# Fitting a nanobody to Pal

A tyrosine on one helix, next to a loop containing an arginine and a glycine, marks this site on Pal, the peptidoglycan-associated lipoprotein of Acidithiobacillus. All structures and binding effects here are computed, not measured, and may be mistaken.

Target: MPQNLRVHFAFNSGAMDAQAQQIATQNAQFMVAHPHVQVRLEGNTDDRGTQEYNLALGEQRAETVKQFLQSQGVSAARISTVSFGKDNPLCTTNDSACWARNRRVDFVYSGGYNG

Starting nanobody: QVQLVESGGGPVEAGGSLRLSCAASGRTSSLPFMAWFRQAPGKEREFLSVLSSRINFTSIADSVKGRFTMSRDPAKITVYLQMNGLKPEDTAVYYCAASRHGDYLKFLEPEFYSDWGQGTQVTVSS

Computed backbone of the complex, before any changes:
């Protein structure tokens, strides 16, 4: 299993930067090497917006990561997405460090452990 | 800065339709939100609709849902408000608004928007 299961995003952005692409590449390599592994990509935002908007932003973040994994050879059938918007925070303090931690997609694996 | 110009207003009979346009010019490359508001005489500005350029997102106020639709022409940085089933209570000045990136995404609030058009009058006769 990869060491890093999380990619981060800038404020109000669904785009992957170079660090996010590097982390997602490591996860794609793991999935290619373990063909029974499934992943759920969980999209998240900081709390600066309505939940309606943040659900859409979280979904775009998860979808962007999914498209990247597919470009690295992972079948779409092995990748699911969900968005929590701002309702699944890692922290709730009202500062830039906490906001940055929450702007993320988490990789949640299943299948490989049993197989 | 950003200049916004609304057009397409005018008189219309109840039950009729209008399409408003808002053309944006100037420094338009960083307008993450564009919105429509209206202001009836003696009332505060009322949020109608918002569209994001960053993601596939549009929201419309409950008071006009099913009758009004917001859309965009990305080639011209133009947004539209299609208004169907118009009623006398829709009589107002309609404003286009645009916002730059801020600390909070309070796009329902007029104070969130940094740039406003001059407005176009819509008058619905019964």
């Amino acid at each position: 299993m990869p060491q890093n299961l999380r990619v981060h995003f800038a404020f109000n952005s669904g785009a992957m930067d170079a660090q996010a692409q590097q982390i997602a590449t490591q996860n794609a390599q793991f999935m290619v090497a373990h063909p029974h592994v499934q992943v759920r990509l969980e999209g998240n935002t900081d709390d600066r917006g309505t939940q309606e908007y943040n659900l859409a932003l979280g979904e775009q973040r998860a979808e962007t990561v999914k498209q990247f994994l597919q470009s690295q050879g992972v079948s779409a059938a092995r990748i699911s997405t969900v968005s929590f918007g701002k309702d699944n925070p890692l922290c709730t303090t009202n500062d830039s460090a906490c906001w940055a931690r929450n702007r993320r997609v988490d990789f949640v694996y299943s299948g490989g452990y049993n197989g | 800065q950003v200049q916004l110009v609304e057009s397409g207003g005018g008189p219309v009979e109840a039950g009729g339709s209008l399409r408003l346009s808002c053309a944006a010019s100037g420094r338009t490359s960083s307008l993450p939100f564009m919105a429509w508001f209206r202001q009836a005489p003696g009332k505060e500005r009322e949020f109608l609709s918002v569209l994001s350029s960053r993601i596939n997102f549009t929201s419309i106020a409950d008071s006009v849902k099913g009758r009004f639709t917001m859309s965009r022409d990305p080639a011209k940085i133009t947004v539209y408000l299609q208004m169907n089933g118009l009623k006398p209570e829709d009589t107002a000045v309609y404003y286009c608004a645009a916002s730059r990136h801020g600390d909070y995404l309070k796009f329902l609030e007029p104070e969130f928007y940094s740039d406003w058009g001059q407005g176009t009058q819509v008058t619905v006769s019964s």

Numbering is sequential along each chain, with no antibody scheme. Initially, the binder's F33, I55, F57, L105 and F107 surround the target's Y53. Each mutant is made from the incumbent, the best design so far, and compared with it.

## R54K + K106G

Is binding to Pal enhanced by R54K + K106G?

Prediction: Yes, enhanced. In CDR2, R54 hydrogen-bonds to the backbone of Pal's N12, whereas lysine only grazes that residue. Position 106 in CDR3 makes no lasting contact either way. The pose shifts: the binder's Y104 gains packing against Pal's F11, N12 and G49, while its D103 loses a bond to Pal's R48 and its L105 leaves Y53. Glycine's flexibility may let the loop resettle, but neither swap is isolated. Both enter the incumbent.

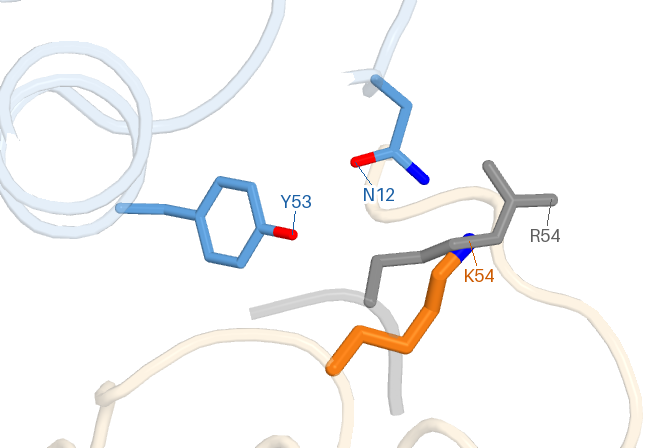
R54K near Pal's N12 and Y53, with the old side chain gray, the new one orange and target residues blue. The close-ups each come from a single predicted structure, whose polar contacts are dashed; the text follows the consensus of the predictions, so the two can differ.

## F57I + Y104V

Would you expect F57I + Y104V to loosen the hold on Pal?

Prediction: Yes, greatly. F57 in CDR2 lies against Pal's E52, Y53 and A56. Y104 in CDR3 rests on Pal's F11, N12, G49, Y53 and L57, and hydrogen-bonds to N54 and the R48 backbone. The mutant has no reliable pose. Short, branched side chains probably cannot cover what the rings do, though either swap could be responsible.

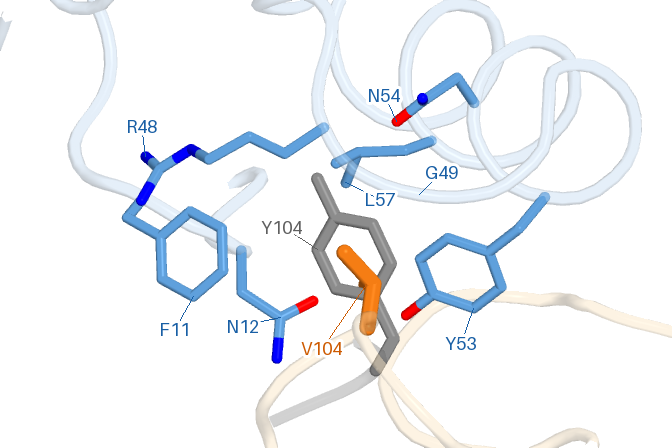
Y104V laid onto the incumbent's pose, with Pal's F11, N12, R48, G49, Y53, N54 and L57.

## L108P

Should the L108P mutant keep, gain or lose binding?

Prediction: Likely to lose much of it. L108 in CDR3 has no persistent contact with Pal, yet the mutant finds no convincing placement. Proline restricts the backbone and could alter this loop's shape, but the contacts offer no explanation.

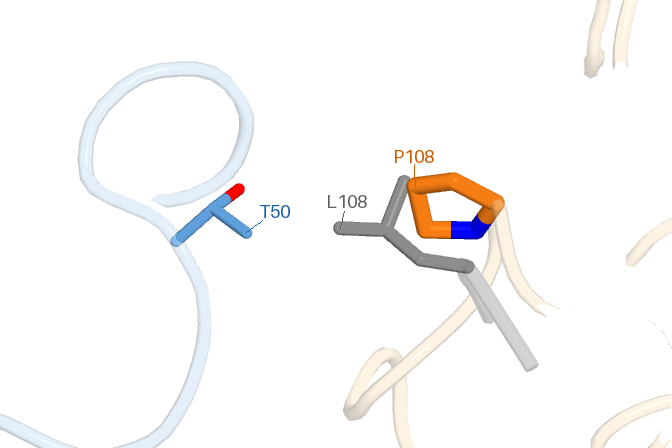
L108P beside Pal's T50.

## F33T + S59D

Is F33T + S59D likely to gain or lose affinity?

Prediction: Likely to lose a great deal. F33 in CDR1 leans on Pal's Y53, and S59 in CDR2 hydrogen-bonds to Pal's E52. No dependable pose remains. Threonine removes a ring, and aspartate would put a negative charge beside a glutamate; either could account for the loss.

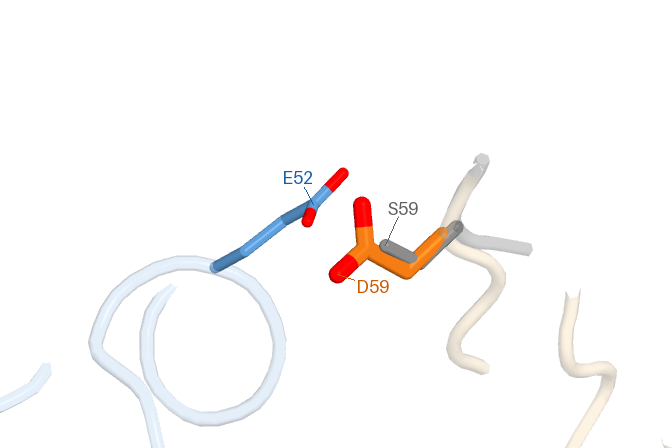
S59D laid onto the incumbent's pose, beside Pal's E52.

## F33W + Y104M

For binding, is F33W + Y104M an improvement or a regression?

Prediction: A large regression, with the binder's placement uncertain. Tryptophan may be too bulky where F33 meets Pal's Y53. Methionine lacks both the flat ring and the hydroxyl that Y104 offers the target. The two effects cannot be separated.

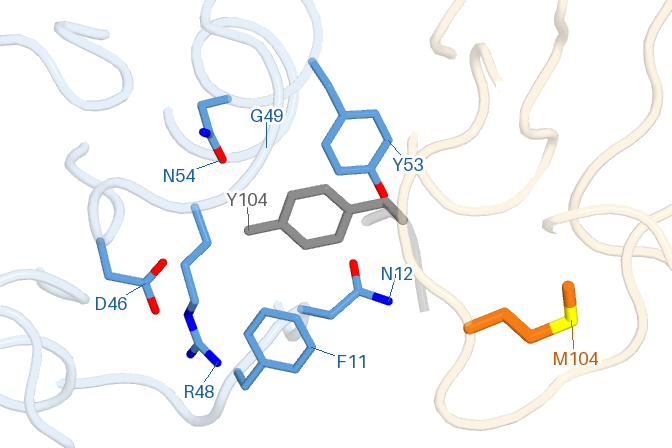
Y104M laid onto the incumbent's pose, with Pal's F11, N12, D46, R48, G49, Y53 and N54.

## S52N + F107W

What is the expected binding outcome of S52N + F107W?

Prediction: Probably much diminished binding. S52 in CDR2 brushes Pal's Y53, and F107 in CDR3 presses against it. Both swaps add bulk around that ring, so crowding by either might explain why no clear pose emerges.

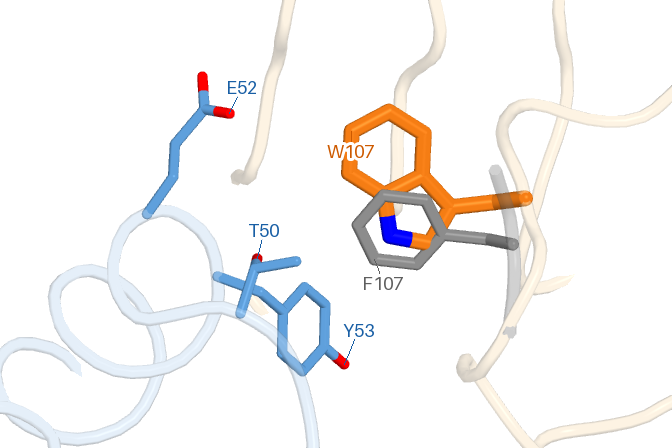
F107W with Pal's T50, E52 and Y53.

## F33R + I55L

Does F33R + I55L enhance binding?

Prediction: No, it is sharply diminished, and the pose is unresolved. Arginine brings a charge to F33's nonpolar contact with Pal's Y53. I55 in CDR2 sits on the helix face formed by Pal's Y53, A56, L57 and Q60, where leucine's different branching may fit less well. Neither swap can be blamed individually.

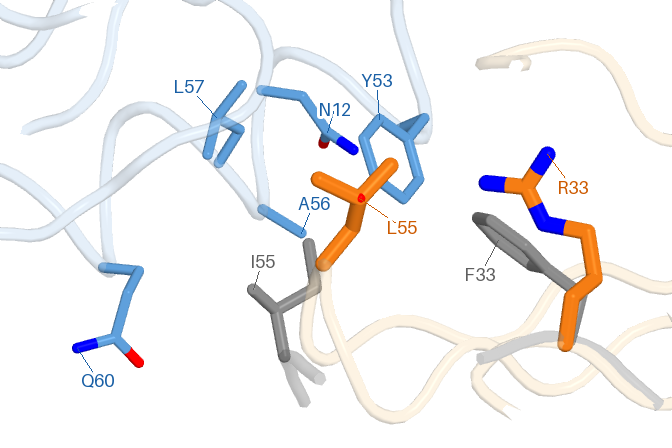
I55L and F33R laid onto the incumbent's pose, with Pal's N12, Y53, A56, L57 and Q60.

## Y104Q

Would you expect Y104Q to loosen the binder's grip?

Prediction: Yes, severely. This lone swap is enough to leave the binder without a credible pose. Glutamine can form hydrogen bonds, but probably cannot replace the ring's broad packing among Pal's F11, Y53 and L57.

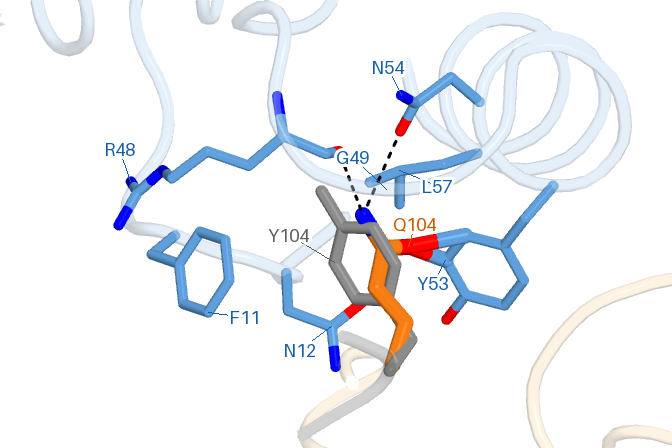
Y104Q among Pal's F11, N12, R48, G49, Y53, N54 and L57.

## Y104L

Is the Y104L mutant expected to keep, gain or lose binding?

Prediction: Likely to lose heavily. Leucine is hydrophobic, but it is shorter than tyrosine and has no side-chain group to bond with Pal's N54 or R48 backbone. The pose is again unreliable. Together with Y104Q, this suggests that neither polarity nor greasiness alone suffices here.

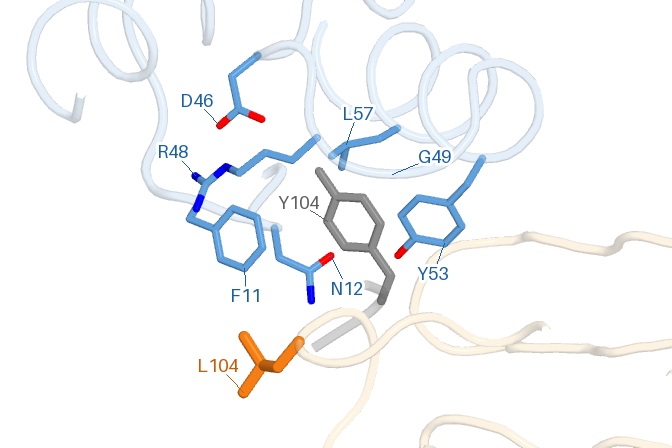
Y104L laid onto the incumbent's pose, with Pal's F11, N12, D46, R48, G49, Y53 and L57.

## K54P

Assess whether K54P gains or loses affinity.

Prediction: Likely to lose affinity. Proline, like lysine, only skims Pal's N12, so the changes lie elsewhere. The binder's S52 gains packing and a hydrogen bond with Pal's Y53, and its L105 reaches N12, but its Y104 loses packing on Pal's F11, N12 and Y53. A stiffer CDR2 may seat the binder less favorably.

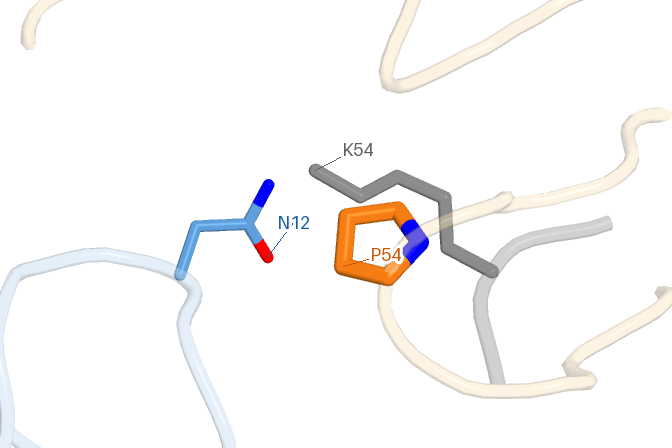
K54P beside Pal's N12.

## F107S

Is F107S an improvement or a regression in binding over the incumbent?

Prediction: An improvement. The CDR3 ring leaves Pal's Y53, and serine makes only slight contact with Pal's T50. The pose shifts: the binder's Y104 gives up packing on Pal's F11, N12 and Y53, but settles against T50 and hydrogen-bonds to the G49 backbone. The binder's L105 gains Pal's N12.

Removing bulk may let CDR3 fit the target's loop more closely. Y104 loses the same packing with K54P, so that loss alone does not decide the outcome. F107S joins the incumbent.

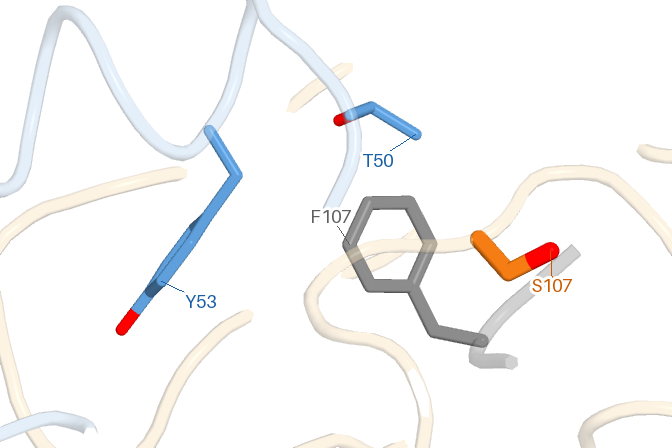
F107S with Pal's T50 and Y53.

## S52G + L105G

What binding outcome is expected for S52G + L105G?

Prediction: Probably far weaker binding, with no settled pose. S52 only brushes Pal's Y53, but L105 in CDR3 nestles among Pal's F11, N12, R48 and Y53, and its backbone hydrogen-bonds to those of R48 and T50. Glycine removes that packing and may loosen the backbone pairing. L105G is the likelier cause, though it is not tested alone.

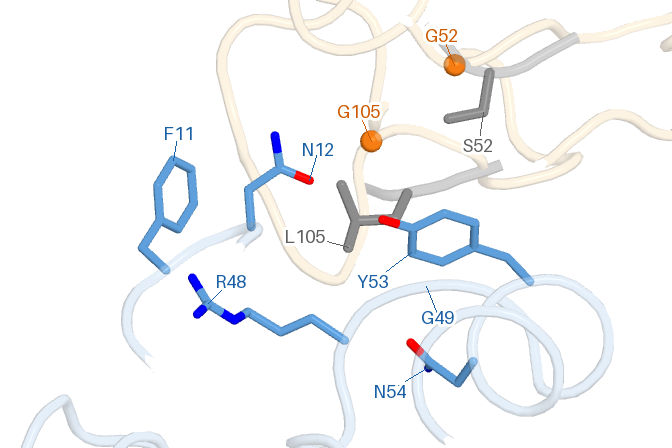
L105G and S52G with Pal's F11, N12, R48, G49, Y53 and N54.

## N56P

Is binding enhanced by N56P?

Prediction: No, greatly diminished. N56 in CDR2 makes no sustained contact with Pal, yet the mutant lacks a trustworthy pose. It lies between the binder's helix-packing I55 and F57, so a backbone effect is possible, but the contacts do not show the cause.

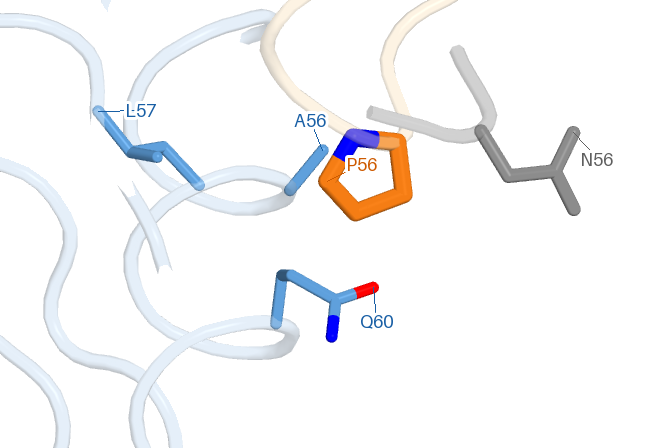
N56P laid onto the incumbent's pose, with Pal's A56, L57 and Q60.

## N56P + L108P

Would you expect N56P + L108P to loosen the hold on Pal?

Prediction: No, it tightens it. Neither original residue has a lasting contact; P56 now grazes Pal's Q60, and P108 grazes Pal's T50. Such light touches do not explain the gain, though the prolines might together steady the loops.

Each swap alone is predicted to be very damaging, but L108P is tried alone only with F107 still next door. The effect of a swap evidently can depend on the rest of the sequence. Both prolines enter the incumbent.

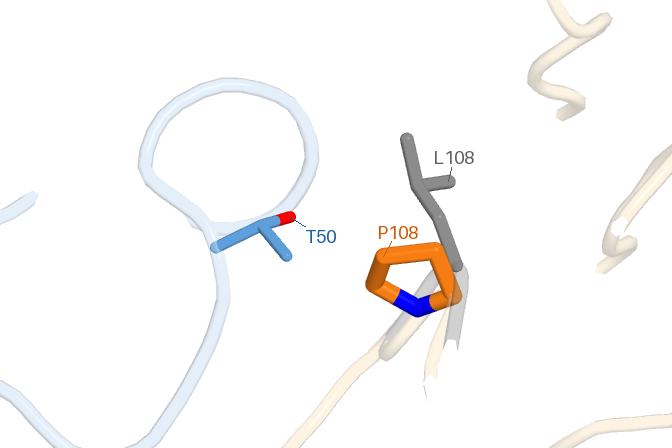
L108P near Pal's T50.

## I55F + P56W

Should I55F + P56W keep, gain or lose binding?

Prediction: Likely to lose much of it. I55 fits against Pal's Y53, A56, L57 and Q60, with P56 just reaching Q60. The mutant has no well-defined pose. The large rings may crowd the helix, or losing proline may relax CDR2; the pair does not tell us which.

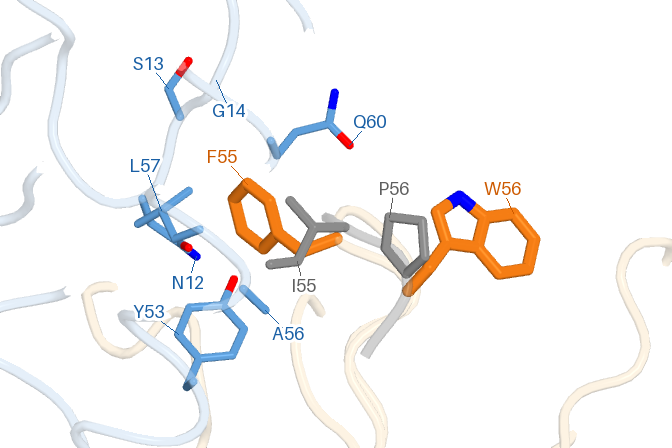
I55F and P56W laid onto the incumbent's pose, with Pal's N12, S13, G14, Y53, A56, L57 and Q60.

## Y104T

Is Y104T likely to gain or lose affinity?

Prediction: Likely to lose affinity. Y104 now lies along Pal's R48, G49 and T50, hydrogen-bonding to K86 and the G49 backbone. Threonine keeps only faint contact with R48 and G49, and the binder's L105 loses its backbone bond to R48. Despite its hydroxyl, threonine seems too short to stand in for tyrosine.

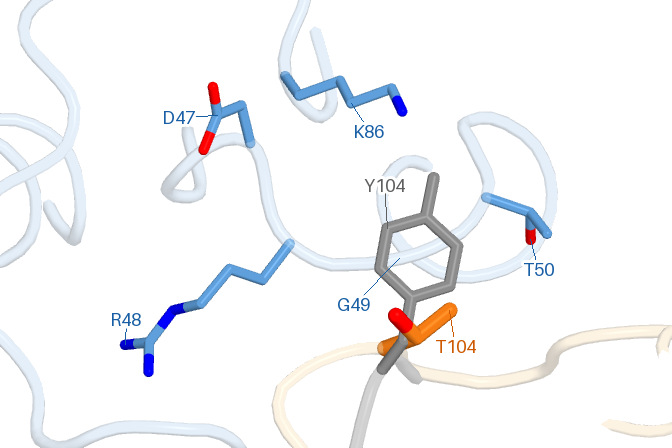
Y104T with Pal's D47, R48, G49, T50 and K86.

## R54K + N56P + K106G + F107S + L108P

The best design carries these swaps. It is predicted to bind far better than the start, and its interface is modelled with confidence.

Final nanobody: QVQLVESGGGPVEAGGSLRLSCAASGRTSSLPFMAWFRQAPGKEREFLSVLSSKIPFTSIADSVKGRFTMSRDPAKITVYLQMNGLKPEDTAVYYCAASRHGDYLGSPEPEFYSDWGQGTQVTVSS

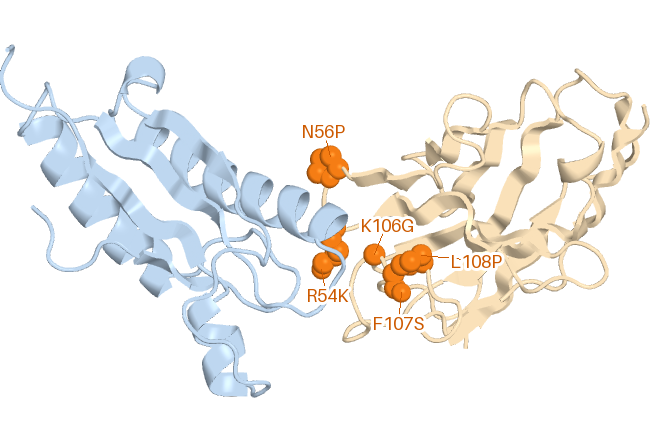
The final complex, with Pal pale blue, the binder pale orange and side chains that differ from the start as orange spheres.

On Pal's helix, the predictions favor a nonpolar cradle for Y53: the binder's F33, I55 and F57, with I55 extending to Pal's L57 and Q60. Small hydroxyl side chains complete it, as the binder's S52 bonds to Pal's Y53 and its S59 to E52. These positions change only in paired swaps, so their individual needs are less certain.

At Pal's loops, the predictions favor tyrosine at binder position 104, for its ring and polar reach, and leucine at 105, which packs near Pal's F11 and pairs its backbone with R48 and T50. They also favor a small residue at binder position 107 and, alongside it, prolines at 56 and 108 together. They disfavor every tested replacement of Y104, proline at binder position 54 and, more tentatively, extra bulk around Pal's Y53 or an acid facing its E52.